How can a nanobody cover a patch of oily and aromatic side chains while also satisfying the polar loops and charges around it? That is the problem posed by this site on a phosphatidylglycerol/phosphatidylinositol transfer protein from Funneliformis, of which the sequence may be one domain. Every structure and binding outcome here comes from computation, and none is measured in the laboratory.

Target: MGTVYTYGSIIPPTKLQVTFSPEVPVAGQMDEVTISGKFTKDITENTELVVAFIDSNGAALADPTKLPACTGSGCSIKAGEQYTQTVEIQAPDSIPHSTDIFIVMGNSKTDVIGCAYVKL

Starting nanobody: EVQLVESGGGLVQAGGSLRLSCAASGSLYIIVGMGWYRQAPGKQRVVVASISAGGITKYSNSVKGRFTISRDNAKNTVYLQMNSLKPEDTAVYYCWLKLLLEDPYWGQGTQVTVSS

A model of the two together, with the target as the first chain:
Amino acid sequence: MGTVYTYGSIIPPTKLQVTFSPEVPVAGQMDEVTISGKFTKDITENTELVVAFIDSNGAALADPTKLPACTGSGCSIKAGEQYTQTVEIQAPDSIPHSTDIFIVMGNSKTDVIGCAYVKL
Amino acid sequence: EVQLVESGGGLVQAGGSLRLSCAASGSLYIIVGMGWYRQAPGKQRVVVASISAGGITKYSNSVKGRFTISRDNAKNTVYLQMNSLKPEDTAVYYCWLKLLLEDPYWGQGTQVTVSS
Repeated sequence: MGTVYTYGSIIPPTKLQVTFSPEVPVAGQMDEVTISGKFTKDITENTELVVAFIDSNGAALADPTKLPACTGSGCSIKAGEQYTQTVEIQAPDSIPHSTDIFIVMGNSKTDVIGCAYVKL
Repeated sequence: EVQLVESGGGLVQAGGSLRLSCAASGSLYIIVGMGWYRQAPGKQRVVVASISAGGITKYSNSVKGRFTISRDNAKNTVYLQMNSLKPEDTAVYYCWLKLLLEDPYWGQGTQVTVSS
């Protein structure tokens, strides 16, 4: 279950719906992540997904996975339309208790479309 | 471009209470953690308490049961409720904030003095 949040804004980004297969990522193994939702902004070929495993101190456990949110020439999902995409990620070699997973879809650090937070 | 503003410090008698606040502003991205460190006179800066994005709290043994960390996501503010204060709690208290995939940010600190 993911959580959408933003700080310093009255209007937070839309919550991403996120599922994992396996449901709990296994250290050192690939995991399929399905991201979905309807958003208030267009998703284009320039929109990026970021998946990061974060320890209890806020430090990344491994380099984040960065992937295009939308692929193919001229790819565009308009605001209000259903978005669904499945990607593969590499889980870190170690996943301590209290690890958080952040999934962020955005065009930049100042233009976030959606976010999910998953507590392990 | 991130600013952290601490408040709520001051002079208090032993057994008293104070509530520290730390408001974050500026180019906030995704906050993954917030917390408090303190530095007593002549000592090293040490961790006091932290709260993760998911609300997981951690406390040093010296403050466990007396201090409570909390946050208000709508205000981008972390709080430290300090109860049953002791002279040993006298220190400068520093707020910190961690953004996703960025180095931590630190406040300038607020003085807490606990008299006997």

Residues are numbered sequentially along each chain, not by an antibody scheme. Every mutation is in the binder and is judged against the working design, the best so far, which changes only where stated.

## Design 1: two CDR1 positions

What happens with Y29D+I31M?

Prediction: binding is much weaker. Binder Tyr29 originally rests against target Val104, Lys109 and Val112, and binder Ile31 against target Tyr7. The variant has no reliable placement. Exchanging a ring for a charge beside two valines may be costly, but either mutation could be responsible.

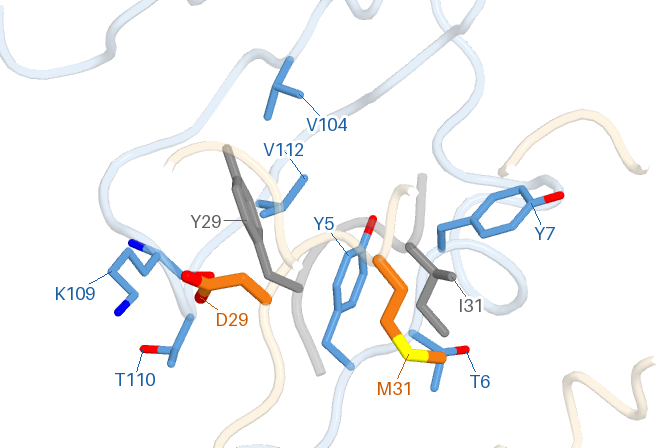
Y29D+I31M with target Tyr7, Val104, Lys109 and Val112; old side chains are gray, new ones orange and target residues blue. Each close-up shows one of several predicted models, with close polar atoms joined by dashes; the text follows the consensus of the predictions, so the two can differ.

## Design 2: an added methyl

Does S52T make a difference?

Prediction: binding is essentially unchanged. Binder Ser52 only grazes target Asp100, whereas threonine leans on target Ser56. Binder Ile30 and Ile31 also gain contacts with target Tyr7, without a net benefit.

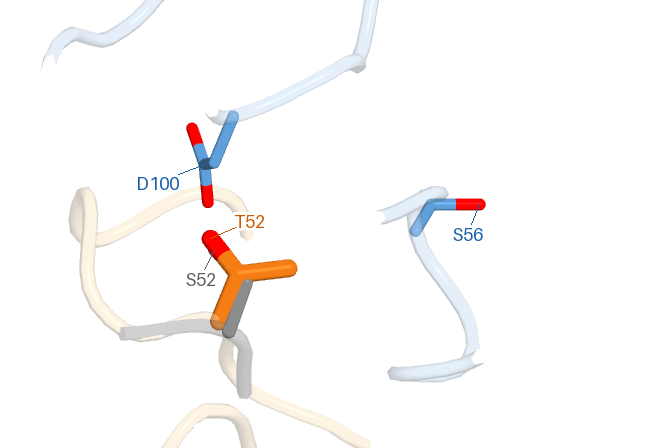
S52T with target Ser56 and Asp100.

## Design 3: CDR2 and CDR3

How does G54L+L101I fare?

Prediction: binding is far weaker. The backbone of binder Gly54 normally hydrogen-bonds to target Lys119, while binder Leu101 touches target Pro64. No dependable complex emerges. Glycine permits backbone shapes that leucine resists, a possible cause that this pair cannot isolate.

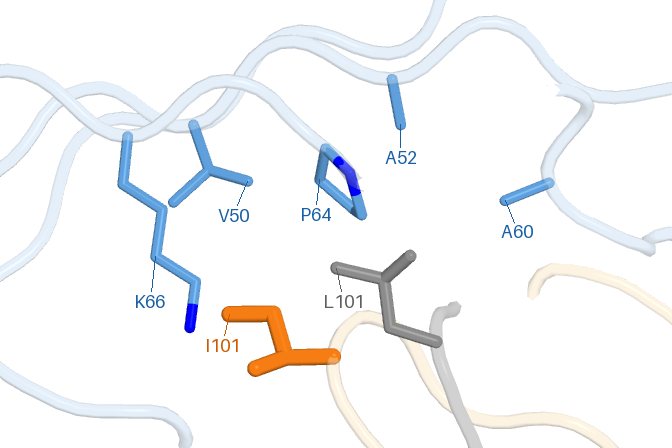
L101I with target Val50, Ala52, Ala60 and Pro64.

## Design 4: a shorter branch

What does L100V do?

Prediction: it greatly weakens binding. Binder Leu100 sits against target Ile54 and Phe102; with valine, the binder's position becomes uncertain. The shorter side chain probably cannot reach far enough to cover this hydrophobic patch.

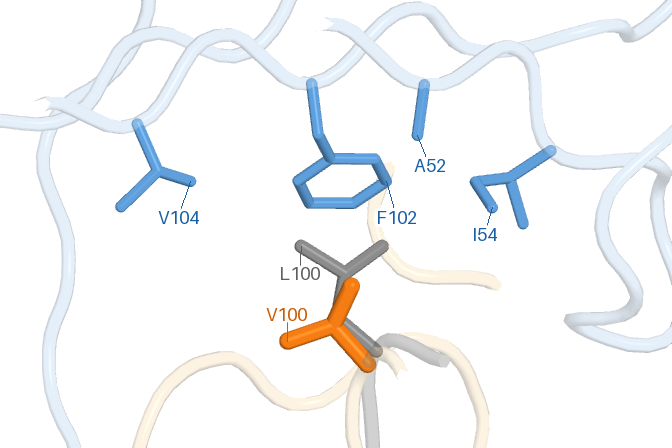
L100V, laid onto the working design's pose, with target Ala52, Ile54, Phe102 and Val104.

## Design 5: one carbon fewer

And what of I56V?

Prediction: binding stays about level. Binder Ile56 lies against target Lys119, while valine merely brushes it and Ser98. Binder Ala53 picks up target Tyr7. The lost packing appears either minor or compensated.

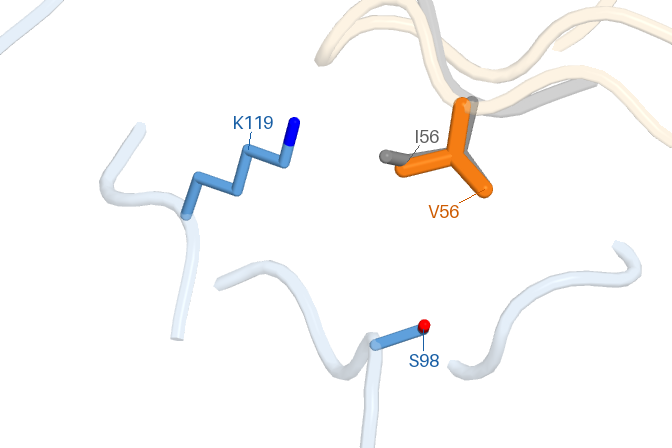
I56V with target Ser98 and Lys119.

## Design 6: an indole

How does the site respond to L100W?

Prediction: binding is weaker. Tryptophan reaches target Val50 and Val104 but gives up leucine's partners, Ile54 and Phe102. Although new contacts form elsewhere, binder Tyr29, Ile30 and Lys58 lose target Val112, Cys115 and Ser56, respectively. The bulky indole seems to shift the whole interface.

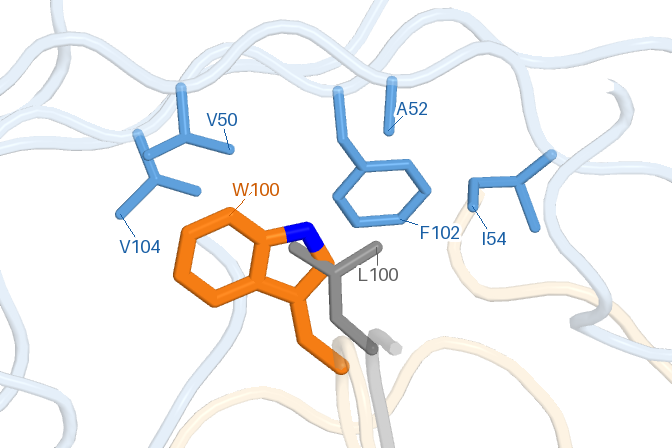
L100W with target Val50, Ile54, Phe102 and Val104.

## Design 7: two larger side chains

What follows from I30Y+G54L?

Prediction: much weaker binding. Binder Ile30 originally nestles against target Phe102 and Cys115, and binder Gly54 bonds to target Lys119. The variant cannot be placed reliably. Either enlargement could crowd the interface, and G54L is again not tested alone.

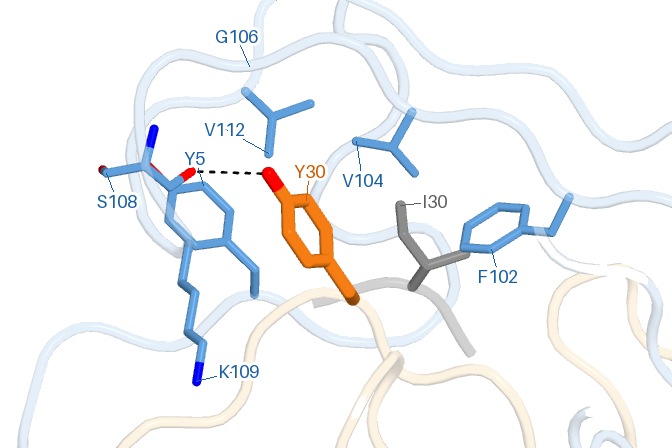
I30Y with target Phe102, Val104, Lys109 and Val112.

## Design 8: a ring in CDR1

What does I30F do by itself?

Prediction: binding weakens sharply. No trustworthy arrangement replaces isoleucine's fit against target Phe102 and Cys115. Both side chains are hydrophobic, so size or shape is the likely problem, as it may also be for tyrosine.

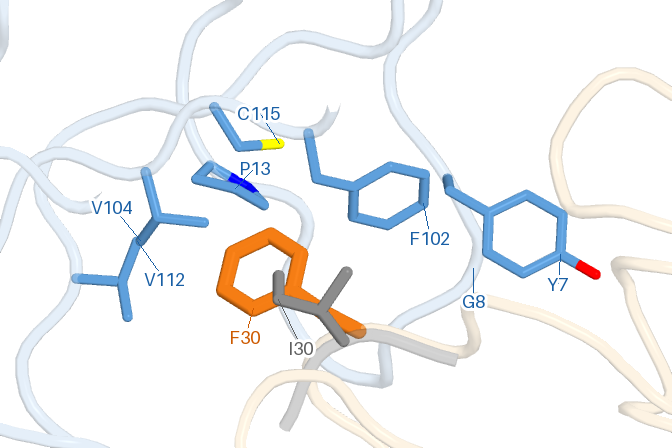
I30F with target Tyr7, Phe102, Val104 and Cys115.

## Design 9: a charge and a ring

Where does Y29D+L101F lead?

Prediction: to far weaker binding. The original contacts, binder Tyr29 with target Val104, Lys109 and Val112 and binder Leu101 with target Pro64, give way to an unresolved complex. Both designs carrying Asp29 fare badly despite the nearby lysine, though each has a second mutation.

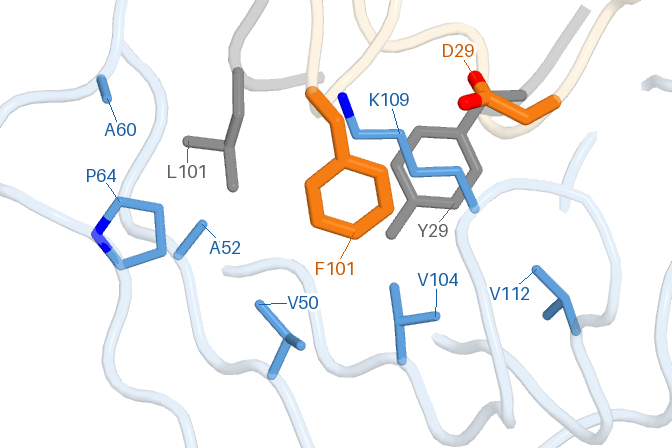
Y29D+L101F with target Pro64, Val104, Lys109 and Val112.

## Design 10: an amide and an indole

What about Y29Q+L101W?

Prediction: binding is weaker. Glutamine avoids aspartate's charge but still removes the ring lying on target Val104, Lys109 and Val112, while tryptophan adds bulk where leucine meets target Pro64. The binder's placement is uncertain, and the two effects cannot be separated.

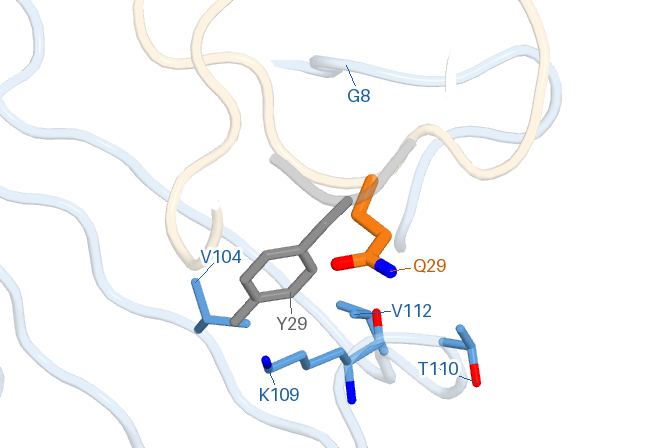
Y29Q with target Val104, Lys109 and Val112.

## Design 11: a glycine in CDR1

What does G33L bring?

Prediction: stronger binding. Binder Gly33 has no consistent partner, whereas leucine settles against Asn57 in a target loop. It probably fills empty space, since even a polar residue offers surface to cover. This becomes the working design.

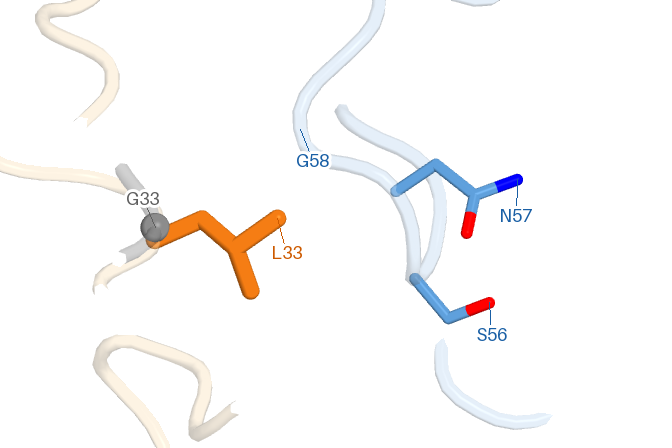
G33L with target Ser56, Asn57 and Gly58.

## Design 12: leucine to phenylalanine

How does L33F compare?

Prediction: binding is weaker. The ring touches target Ser56 and Gly58 as well as Asn57, but binder Lys58 loses its hydrogen bond to target Ser56. The space seems to suit leucine, with anything bulkier risking that neighboring bond.

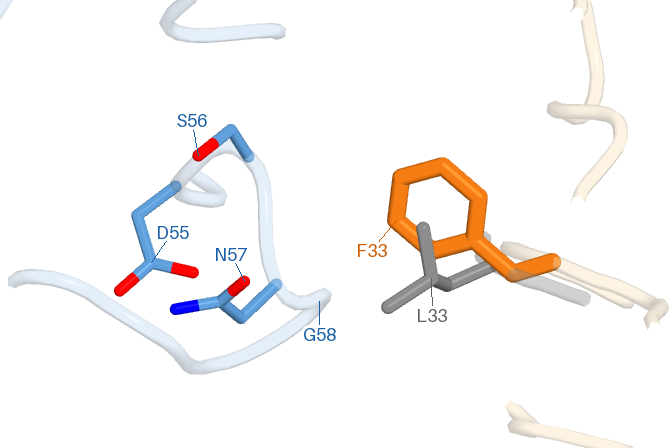
L33F with target Ser56, Asn57 and Gly58.

## Design 13: two threonines

What comes of S52T+I56T?

Prediction: little changes in binding. Binder Thr52 again trades a glancing contact with target Asp100 for packing on Ser56. Binder Thr56 touches target Ser98 and hydrogen-bonds to Lys119, on which isoleucine only rests. Such a bond competes with water, perhaps explaining the even result.

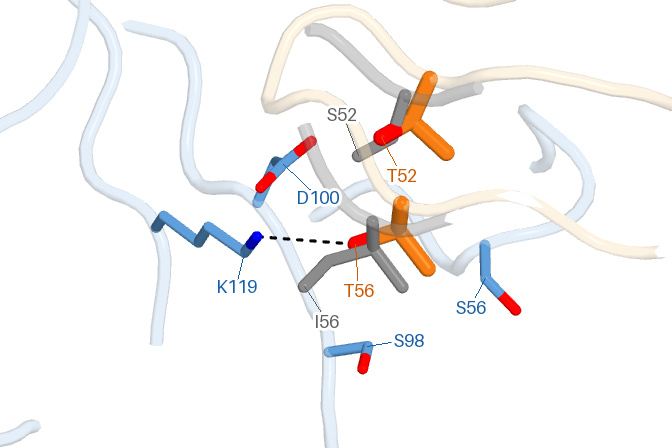
S52T+I56T with target Ser56, Ser98, Asp100 and Lys119.

## Design 14: two CDR3 positions

Does W96Q+L101I matter?

Prediction: binding remains about the same. Binder Trp96 scarcely reaches target Asn57, and glutamine finds no steady partner. Binder Ile101 keeps leucine's contact with target Pro64, while binder Lys98 moves its hydrogen bond from the backbone of target Gly58 to that of Asn57. Tolerance of L101I here points toward G54L as the trouble in design 3.

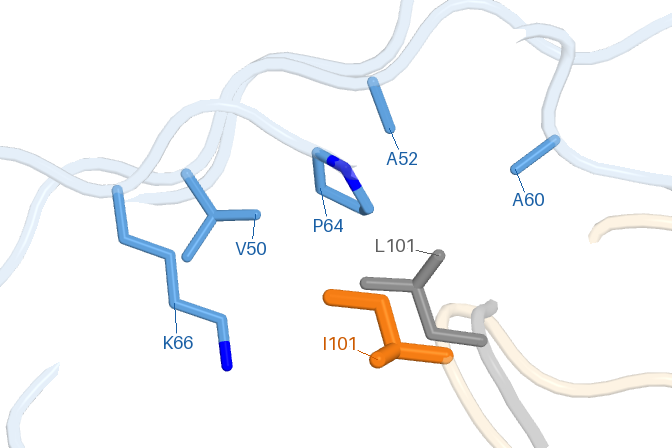
L101I with target Val50, Ala52, Ala60 and Pro64.

## Design 15: a hydroxyl and a ring

What is the effect of I56T+L100F?

Prediction: binding is stronger. Binder Phe100 keeps leucine's partners, target Ile54 and Phe102, and adds Val50, Ala52 and Val104, although binder Tyr29 loses Val104. Binder Thr56 replaces packing on target Lys119 with a hydrogen bond.

Phenylalanine plausibly spans the patch better than valine or leucine without tryptophan's disruption. Design 13 suggests that Thr56 adds little, but neither mutation is tested alone. Both join Leu33 in the working design.

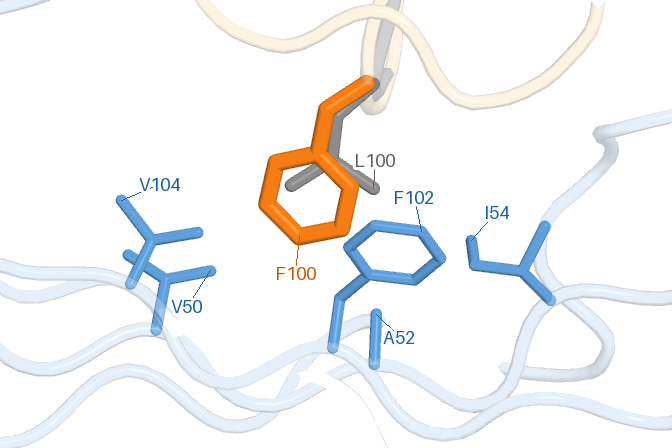
L100F with target Val50, Ala52, Ile54, Phe102 and Val104.

## Design 16: a methyl removed and another added

How does I30V+S52T turn out?

Prediction: weaker binding results. In the working design, binder Ile30 touches target Tyr7, Phe102 and Cys115; valine loses Tyr7. Binder Thr52 again meets target Ser56, and binder Ala53 gains target Tyr117. Because S52T is neutral earlier, the shortened residue 30 is the likelier cause.

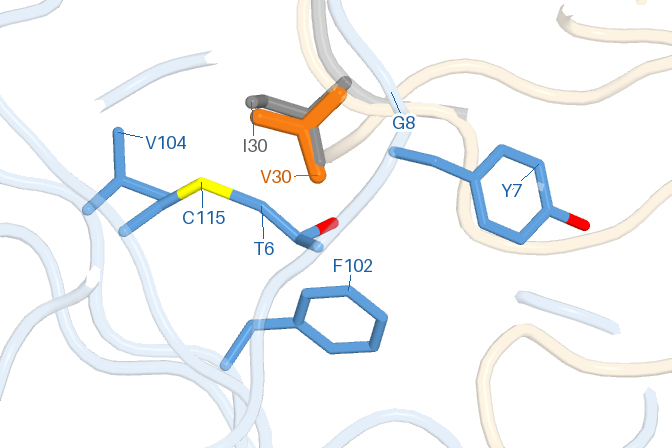
I30V with target Tyr7, Phe102, Val104 and Cys115.

## Design 17: two smaller side chains

What happens with F100L+E102G?

Prediction: binding weakens. Binder Leu100 retreats to target Ile54 and Phe102, and glycine forfeits the packing and salt bridge between binder Glu102 and target Lys109. Binder Tyr29 regains target Val104 and binder Ala53 reaches target Tyr7, while binder Val32 loses target Gly58. Either mutation could account for the decline.

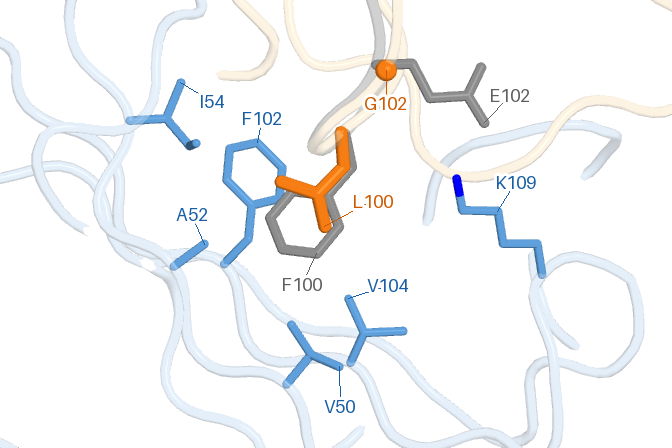
F100L+E102G with target Val50, Ala52, Ile54, Phe102, Val104 and Lys109.

## What this target asks of a binder

The best overall is design 15, carrying G33L+I56T+L100F. Its predicted binding is much stronger than that of the starting nanobody, though the modelled interface is only moderately certain.

Final nanobody: EVQLVESGGGLVQAGGSLRLSCAASGSLYIIVLMGWYRQAPGKQRVVVASISAGGTTKYSNSVKGRFTISRDNAKNTVYLQMNSLKPEDTAVYYCWLKLFLEDPYWGQGTQVTVSS

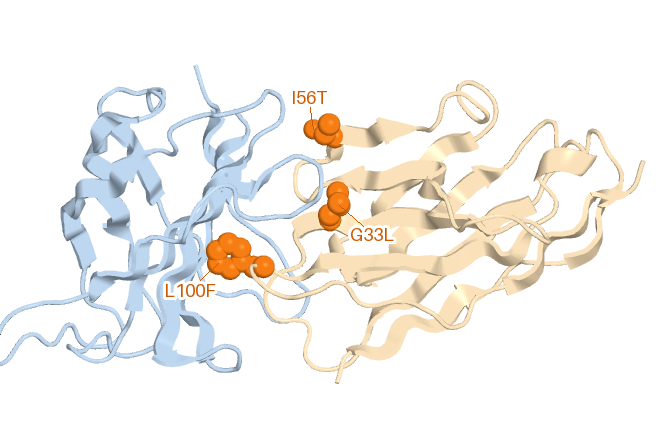
The final complex, with the target pale blue, the binder pale orange and the side chains that differ from the start as orange spheres.

The predictions favor hydrophobic side chains of closely matched size. Binder position 100 does best with phenylalanine, spread across target Val50, Ala52, Ile54, Phe102 and Val104. Position 30 favors isoleucine against target Tyr7, Phe102 and Cys115, and position 33 favors leucine against target Asn57. Valine or tryptophan at 100 and phenylalanine at 30 or 33 are choices to avoid.

Around this core, the modelled complex keeps polar links from binder Thr56, Lys58, Arg71, Lys98 and Glu102 to target Lys119, Ser56, Tyr7, Gly58 and Lys109, respectively. Binder Tyr29, Gly54 and Glu102 look worth retaining, and large rings at 101 look risky, although that evidence comes only from paired mutations. Binder positions 52, 56 and 96 appear more forgiving. Added contacts seem to help predicted binding most when they fill available space and leave the neighboring interactions largely intact.